User: The target is a polynucleotide kinase PNKP phosphatase domain-containing protein from Alphaproteobacteria.

Target sequence: MFVVFDLDGTLANCEHRLHHIAMPAHGEADWPEQNWDAFYATVHEDTPISPVQACAAALIDTGHRVEIWTGRSDNCRVATQRWLNDHGLGGLPLIMREGGDRTADYRLKRGWITERGKPDLIFEDRASVVAMWREQGIICAQVAPGDF

Starting antibody Fv, numbered sequentially along each chain: VH: EVQLQQSGPELVQPGASVKISCKTSGYIFTDFNLHWVKQSHGKSLEWIGGIDPDDGDASYKQSFKDKATLTVDKSSSTAYMELNSLTSEDSAVYYCATVRGKYWGQGTLVTVSA VL: DILLTQSPAILSVSPGERVSFSCRASQSVEINLHWFQQRINGSPRLLIEYASTLLSGIPSRFSGSGSGTDFTLTINSVESEDIADYYCQQKFNQPITFGSGTKLEIK

Computed backbone of the complex, before any changes:
């Protein structure tokens, strides 16, 4: 099979660094300055989402084609690659958003089908991207946040 | 198969405008930004700007903001670049490129006769 | 703007030789440095993305290395079809910029 994993909210828990980007703590009218440098500075502190990482490891160990497709900017590609290396996923193809590209995640990932081929299965968390995968006829396991 | 087919060469007078087309096929036009690149005689590749074909939002290198205008026609999967107020310094080959630099048009030679 | 300086301007080698192309950035681009080949009368062709990742269909004699500010493209055994101009490109910051190019010639 050809299986694809999203990164943020799927393989890696990034909640601890979300406060650096346009996310007011209490809905205050705080100045909405986004600090992308600070947001990426602690990528190495992301915790693995262990059940999802175990699925990825099992698929790799059984000889499936596994790739990581993420909406993260490639401005943090080095830090992202280091985190993947540290968690046993460093040998996988890593597809990222080009720096400066403001395209919505679902449109980016739809376009990557043209570059990489059509996946058989995708692990994803974001509802708009999950909806796009299912419109493409691709089986999508939505891992979080769920509408359970 | 992804293809980018550009309009043919242009010979123009100084002060005129020219509009170059880039017709795309073999992929979903709105899924990738499309970029324009200038190559002056004798060397350098120079990024002009890029456009999101879904909403027409364009970004430009500062030196081209008053020179180039990028547009798209979604119905024909075609991108356009208009160059205004042409001078001899605008004589170059102009390329369109998409799918993150993997596919390029054949180039359009613009010659501004002095 | 990030300036990319390529050296030398011309490389002249015999078939089967190893050749290296240098690209130096005016500030760190991490690994967001890409290599293009352009044959005479041709369009640019992407060879390597992210400093070292070879695109599908590119011969394995091509390789790339480096990070930060210093990058190298290597052809481990030059063939006659490799006669071309070679450009580095950074996409770390806009504006996207290209190096001045290195011409490869066969003696």
């Amino acid at each position: 099979m050809f299986v694809v994993f999203d990164l943020d909210g799927t393989l890696a828990n990034c909640e601890h660094r979300l406060h650096h980007i346009a996310m007011p703590a209490h809905g205050e009218a705080d100045w909405p300055e986004q600090n992308w440098d600070a947001f990426y500075a602690t990528v190495h502190e992301d915790t693995p989402i262990s059940p999802v990482q175990a699925c990825a490891a099992a698929l790799i160990d059984t000889g499936h084609r596994v790739e990581i497709w993420t909406g993260r900017s490639d401005n943090c590609r080095v830090a992202t690659q280091r985190w993947l290396n540290d968690h046993g996923l460093g040998g996988l193809p890593l597809i990222m958003r080009e720096g400066g590209d403001r395209t919505a995640d679902y449109r980016l990932k739809r376009g990557w089908i043209t570059e990489r081929g059509k996946p058989d299965l995708i692990f994803e968390d974001r509802a708009s991207v999950v909806a796009m995968w299912r419109e493409q006829g691709i089986i999508c396991a939505q891992v979080a946040p769920g509408d359970f | 198969e992804v293809q980018l087919q550009q309009s043919g060469p242009e010979l123009v007078q100084p002060g005129a405008s020219v509009k170059i087309s880039c017709k795309t096929s073999g992929y979903i036009f709105t899924d990738f930004n499309l970029h324009w690149v200038k190559q002056s005689h004798g060397k350098s590749l120079e990024w002009i700007g890029g456009i999101d074909p879904d909403d027409g939002d364009a970004s430009y290198k500062q030196s081209f903001k008053d020179k180039a205008t990028l547009t798209v026609d979604k119905s024909s999967s075609t991108a356009y670049m208009e160059l205004n107020s042409l001078t001899s310094e605008d004589s170059a080959v102009y390329y369109c490129a998409t799918v993150r630099g993997k596919y390029w048009g054949q180039g359009t030679l613009v010659t501004v006769s002095a | 703007d990030i300036l990319l300086t390529q050296s030398p301007a011309i490389l002249s080698v015999s078939p089967g030789e190893r050749v290296s192309f240098s690209c130096r950035a005016s500030q760190s681009v991490e690994i967001n440095l890409h290599w293009f080949q352009q044959r005479i009368n041709g369009s640019p062709r992407l060879l390597i993305e992210y400093a070292s990742t070879l695109l599908s269909g590119i011969p394995s004699r091509f390789s790339g290395s480096g990070s930060g500010t210093d990058f190298t493209l290597t052809i481990n055994s030059v063939e006659s079809e490799d006669i071309a101009d070679y450009y580095c490109q950074q996409k770390f910051n806009q504006p996207i910029t290209f190096g001045s190019g290195t011409k490869l010639e066969i003696k």

Reply: Every structure and outcome here is a computed prediction, with no binding measurements behind it.

User: Heavy arginine 100 to lysine with light tyrosine 50 to phenylalanine: good idea or bad idea?

Reply: Bad idea; predicted binding drops sharply. Heavy Arg100, in CDR-H3, forms a salt bridge with target Glu115 and a hydrogen bond to the target's Met96 backbone. Light Tyr50, in CDR-L2, hydrogen-bonds to target Asp74. The edited antibody has no reliable placement, so the starting design remains the incumbent.

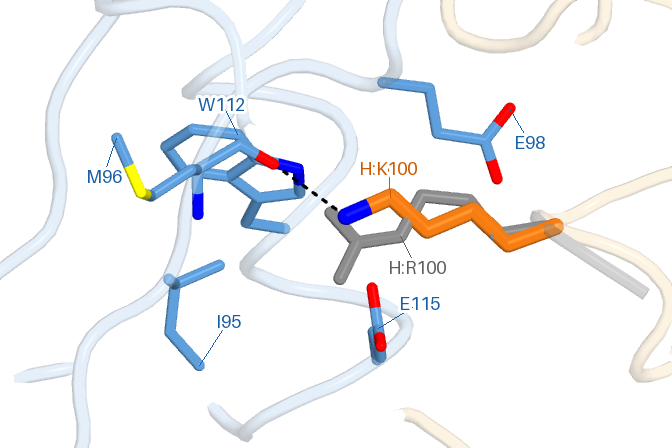
Heavy arginine 100 to lysine near target Met96, Glu98 and Glu115, with the old side chain gray, the new one orange and the target blue. In every panel, a dashed line is a polar contact in that particular model; a bond that most other predictions lack is treated as absent in the text.

User: Does heavy arginine 100 to aspartate, again with light tyrosine 50 to phenylalanine, leave affinity intact?

Reply: No, predicted affinity plunges, and the pose is again uncertain. Aspartate would plausibly repel target Glu98 and Glu115, while phenylalanine lacks the hydroxyl for bonding to target Asp74. Either could be responsible.

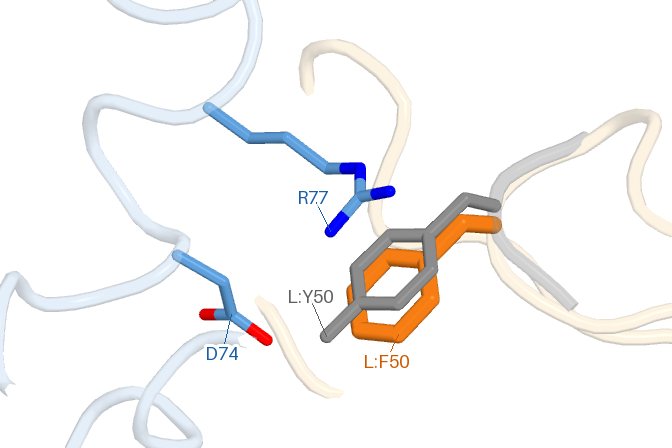
Light tyrosine 50 to phenylalanine, overlaid on the earlier pose beside target Asp74 and Arg77.

User: Is the effect of heavy phenylalanine 29 to isoleucine plus heavy valine 99 to arginine positive, negative or null?

Reply: Negative, as modelled. Heavy Arg99 adds a salt bridge where valine merely rests against target Glu115, so the contacts don't explain the loss. Heavy 29 has no lasting target contact either way, but its ring may support CDR-H1.

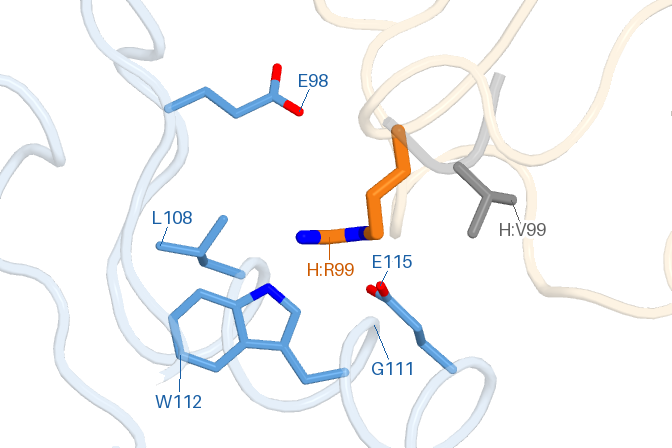
Heavy valine 99 to arginine among target Glu98, Leu108 and Glu115.

User: What about heavy phenylalanine 32 to leucine with heavy valine 99 to threonine?

Reply: Good idea; predicted affinity rises, making this the incumbent. Leucine keeps the ring's contacts with target Gly111 and Glu115, while threonine trades packing against target Glu115 for a hydrogen bond to target Glu98. Heavy Tyr27 and Tyr103 now reach target Thr114, perhaps offsetting heavy Lys102's lost salt bridge.

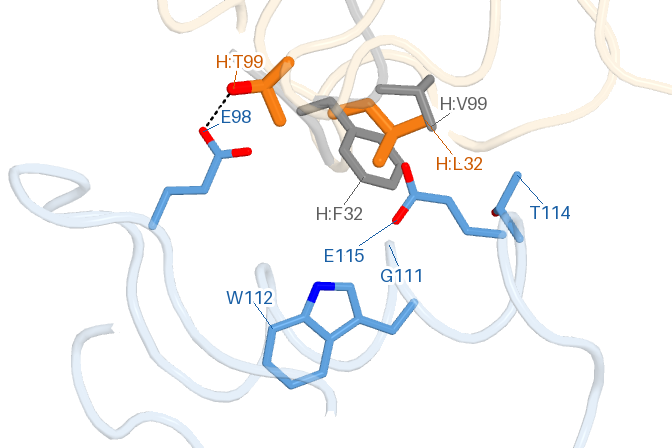
Heavy phenylalanine 32 to leucine and valine 99 to threonine near target Glu98, Gly111 and Glu115.

User: Does affinity survive heavy leucine 32 to phenylalanine and heavy aspartate 52 to valine?

Reply: No, computed affinity falls. Valine cannot replace the salt bridge from CDR-H2 to target Arg107, and heavy Thr30 loses its backbone bond to that arginine. The restored ring touches target Thr114, but heavy Tyr103 stops bonding there.

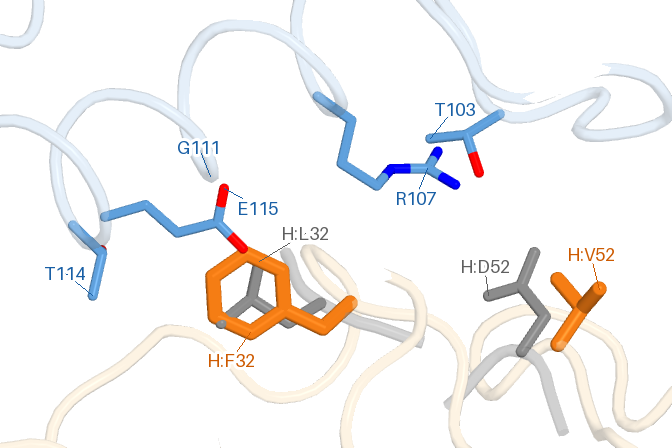
Heavy leucine 32 to phenylalanine and aspartate 52 to valine near target Arg107, Gly111 and Thr114.

User: Heavy lysine 102 to tyrosine with light isoleucine 31 to valine: positive, negative or null?

Reply: Positive in the prediction, and this becomes the incumbent. Tyrosine gives up lysine's bond to the target's Glu115 backbone but still lies against that residue, and heavy Tyr103 gains packing against target Thr114. The smaller light Val31 keeps target Val78 while releasing Arg77. A snugger fit along the target's 107–116 helix may explain the gain.

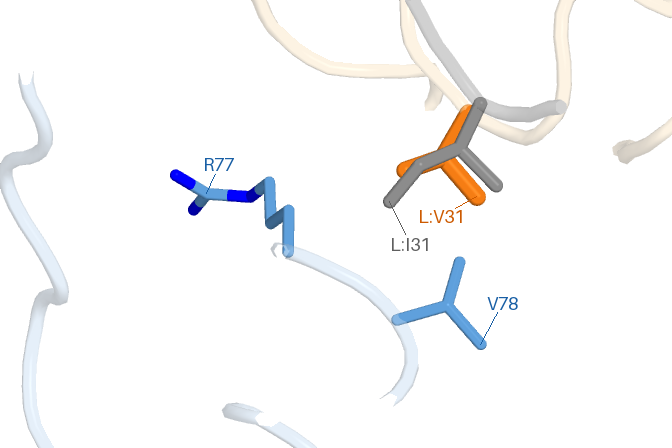
Light isoleucine 31 to valine beside target Arg77 and Val78.

User: Is heavy tyrosine 103 to phenylalanine with light lysine 91 to tyrosine a good idea?

Reply: A bad one; modelled binding is far weaker. Heavy 103 loses its hydrogen bond to the target's Thr114 backbone, and light 91, in CDR-L3, loses its salt bridge to target Glu98. Both new rings touch the target, but packing apparently cannot replace those polar links.

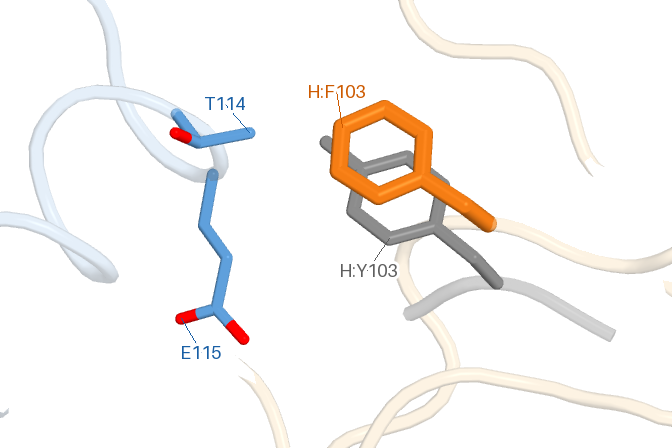
Heavy tyrosine 103 to phenylalanine beside target Thr114 and Glu115.

User: Does affinity hold with heavy aspartate 54 to glutamate, threonine 99 to asparagine, arginine 100 to lysine and tyrosine 102 to phenylalanine?

Reply: No, it is predicted to drop. Heavy 54 loses a salt bridge to target Arg107, and heavy 99 its hydrogen bond to target Glu98. Lysine still pairs with target Glu115 but misses the Met96 backbone, while phenylalanine only grazes Glu115. Even similar side chains can differ in reach.

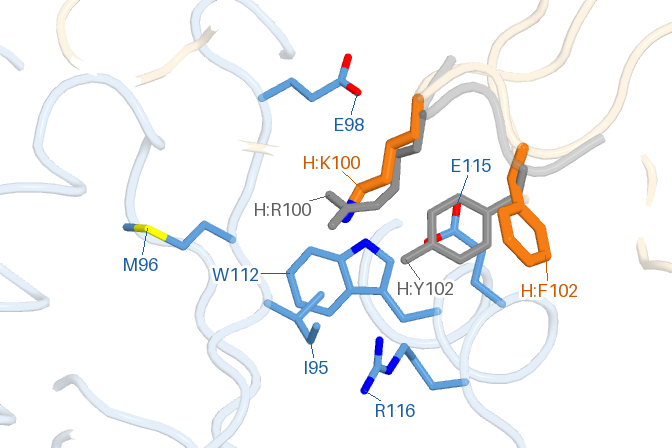
Heavy arginine 100 to lysine and tyrosine 102 to phenylalanine near target Met96, Glu98 and Glu115.

User: What is the effect of heavy isoleucine 28 to aspartate, aspartate 57 to glutamate, threonine 99 to arginine and tyrosine 102 to phenylalanine?

Reply: Positive, by prediction, so all four enter the incumbent. Heavy Arg99 replaces the bond to target Glu98 with three helix contacts: a hydrogen bond to Leu108's backbone, packing against Gly111 and a salt bridge to Glu115. That may outweigh heavy 28 leaving target Arg110 and heavy Arg100 leaving target Met96 and nearing the like-charged Arg116. Heavy Phe102 still meets target Glu115, and heavy 57 makes no stable contact.

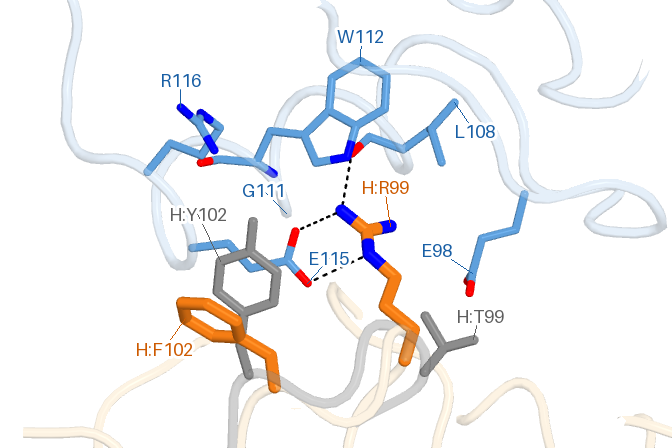
Heavy threonine 99 to arginine and tyrosine 102 to phenylalanine near target Leu108, Gly111 and Glu115.

User: Good or bad: heavy phenylalanine 29 to isoleucine, glycine 101 to serine and phenylalanine 102 to tyrosine, plus light glutamate 30 to aspartate?

Reply: Bad; predicted binding weakens. The shorter light Asp30 scarcely reaches target Val78, and heavy 102 keeps its contact. Heavy 29 and 101 have no steady target partners but may shape their loops, since heavy Arg99 swings from target Leu108 and Glu115 toward Glu98 and Asp101.

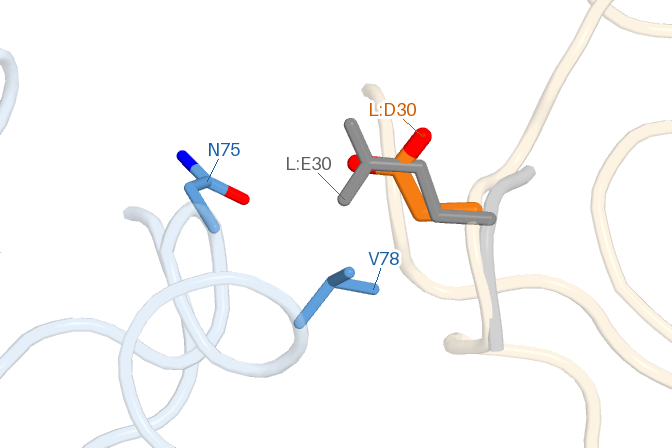
Light glutamate 30 to aspartate beside target Asn75 and Val78.

User: Do heavy phenylalanine 102 to glutamine and light tyrosine 50 to methionine preserve affinity?

Reply: No, modelled affinity declines. Flexible chains replace two rings and only brush their former target partners, Glu115 for heavy 102 and Asp74 and Arg77 for light 50. Heavy Arg100 also loses its salt bridge to target Glu115.

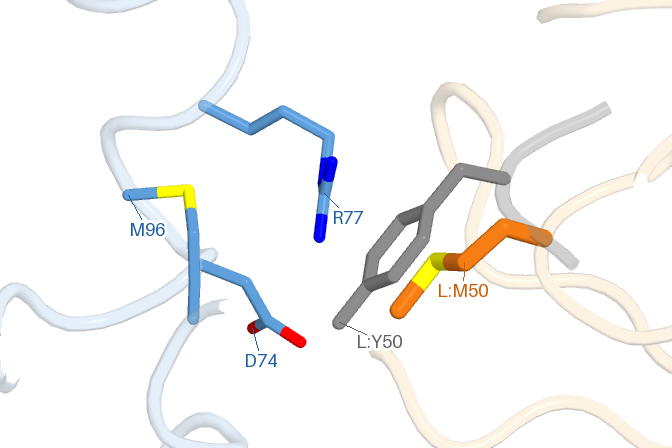
Light tyrosine 50 to methionine near target Asp74, Arg77 and Met96.

User: Positive, negative or null for heavy aspartate 54 to tyrosine, arginine 99 to phenylalanine and tyrosine 103 to serine, plus light lysine 91 to tyrosine?

Reply: Strongly negative in the prediction, with no dependable pose. The edits remove the side chains that pair with target Glu115 and Glu98 and reach the Thr114 backbone, and put bulk beside Arg107. Their shares of the loss can't be separated.

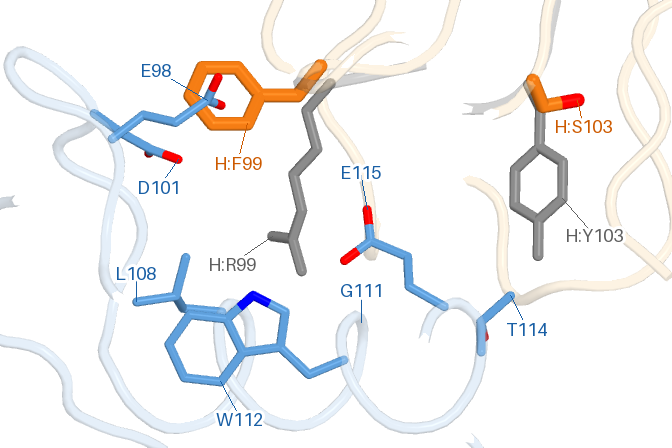
Heavy arginine 99 to phenylalanine and tyrosine 103 to serine, overlaid on the earlier pose near target Leu108, Thr114 and Glu115.

User: Is heavy asparagine 33 to methionine with light tyrosine 50 to glutamate good for binding?

Reply: No, predicted binding falls steeply. Light Glu50 gains a salt bridge to target Arg77 but loses the hydrogen bond to target Asp74, which it may repel. Heavy Met33 presses against target Asp101, probably a poor partner for a nonpolar chain, where asparagine makes only faint contact.

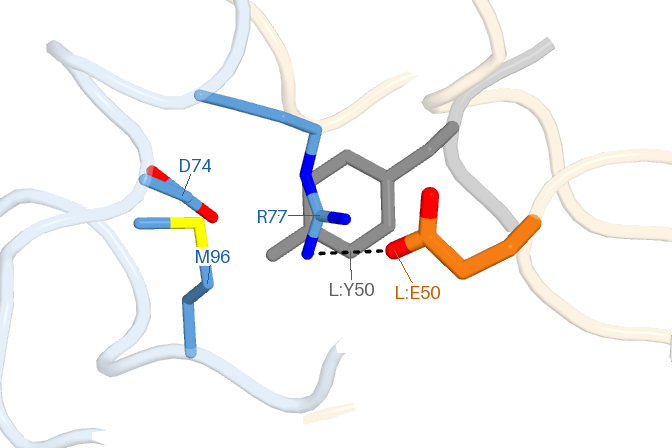
Light tyrosine 50 to glutamate near target Asp74 and Arg77.

User: Is affinity intact after heavy tyrosine 27 to arginine and asparagine 33 to arginine?

Reply: No, computed affinity is much lower. Heavy 27 loses its packing against target Thr114, and heavy Arg33 hardly meets target Asp101 despite their opposite charges. Heavy Leu32 and Arg99 also lose helix contacts, suggesting a disturbed fit.

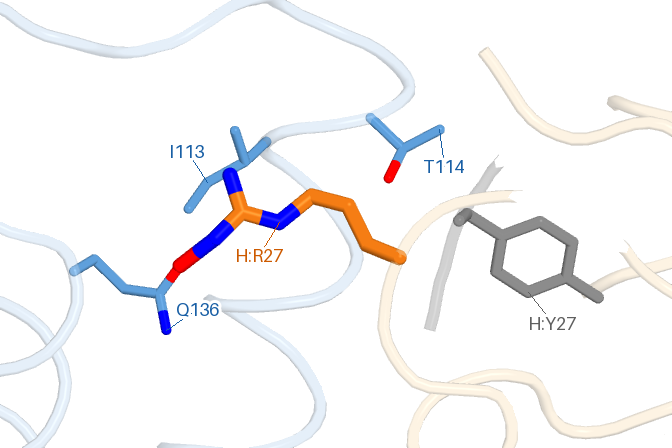
Heavy tyrosine 27 to arginine near target Ile113, Thr114 and Gln136.

User: What effect comes from heavy aspartate 28 to isoleucine, leucine 32 to phenylalanine, arginine 99 to threonine and phenylalanine 102 to tyrosine?

Reply: Null; predicted affinity is about level, and the incumbent stays. Heavy 99 exchanges its helix contacts for a bond to target Glu98, heavy Ile28 regains target Arg110, heavy Phe32 adds target Thr114, and heavy 102 keeps target Glu115. The trades seem to balance, so arginine at heavy 99 isn't essential.

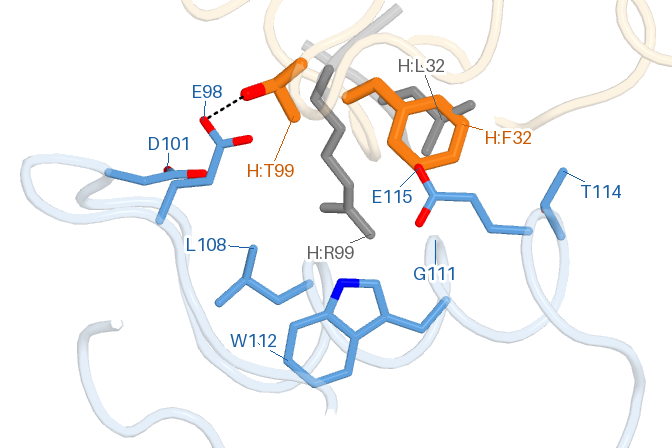
Heavy arginine 99 to threonine and leucine 32 to phenylalanine near target Glu98, Gly111 and Glu115.

User: Heavy aspartate 31 to glycine with heavy tyrosine 103 to phenylalanine: good idea or bad idea?

Reply: Bad idea; expected binding drops a long way. Glycine forfeits the salt bridge to target Arg110, and phenylalanine touches target Thr114 without bonding to its backbone. Heavy Asp28 picks up target Arg110, apparently without making up the loss.

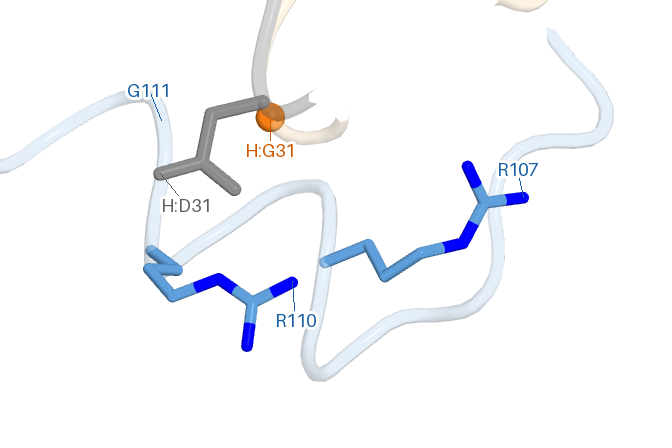
Heavy aspartate 31 to glycine beside target Arg107, Arg110 and Gly111.

User: Which design comes out best, and what does this target want?

Reply: The incumbent, with heavy Asp28, Leu32, Glu57, Arg99 and Phe102 and light Val31, is predicted to bind far better than the start.

Its sequence: VH: EVQLQQSGPELVQPGASVKISCKTSGYDFTDLNLHWVKQSHGKSLEWIGGIDPDDGEASYKQSFKDKATLTVDKSSSTAYMELNSLTSEDSAVYYCATRRGFYWGQGTLVTVSA VL: DILLTQSPAILSVSPGERVSFSCRASQSVEVNLHWFQQRINGSPRLLIEYASTLLSGIPSRFSGSGSGTDFTLTINSVESEDIADYYCQQKFNQPITFGSGTKLEIK

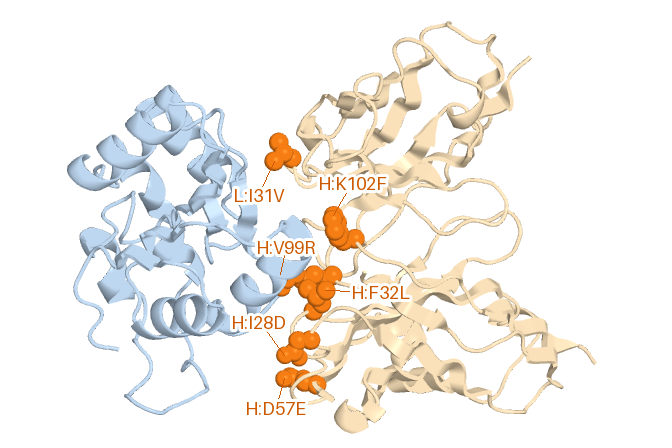
The final complex, target pale blue and binder pale orange, with side chains changed from the start as orange spheres.

Because the edits come in groups, single-position preferences are inferences. Along the target's 107–116 helix, the predictions favor aspartates at heavy 31 and 52 for Arg110 and Arg107, arginine at heavy 100 for Glu115, and tyrosines at heavy 27 and 103 for Thr114. Elsewhere they favor light Tyr50 bonding to target Asp74 and light Lys91 pairing with target Glu98.

There is some freedom in leucine or phenylalanine at heavy 32, arginine or threonine at heavy 99, and either phenylalanine or tyrosine at heavy 102. The predictions argue against stripping the hydroxyl from heavy Tyr103 or light Tyr50, enlarging heavy Asn33 or Asp54, replacing heavy Phe29, and trading established polar links for packing alone.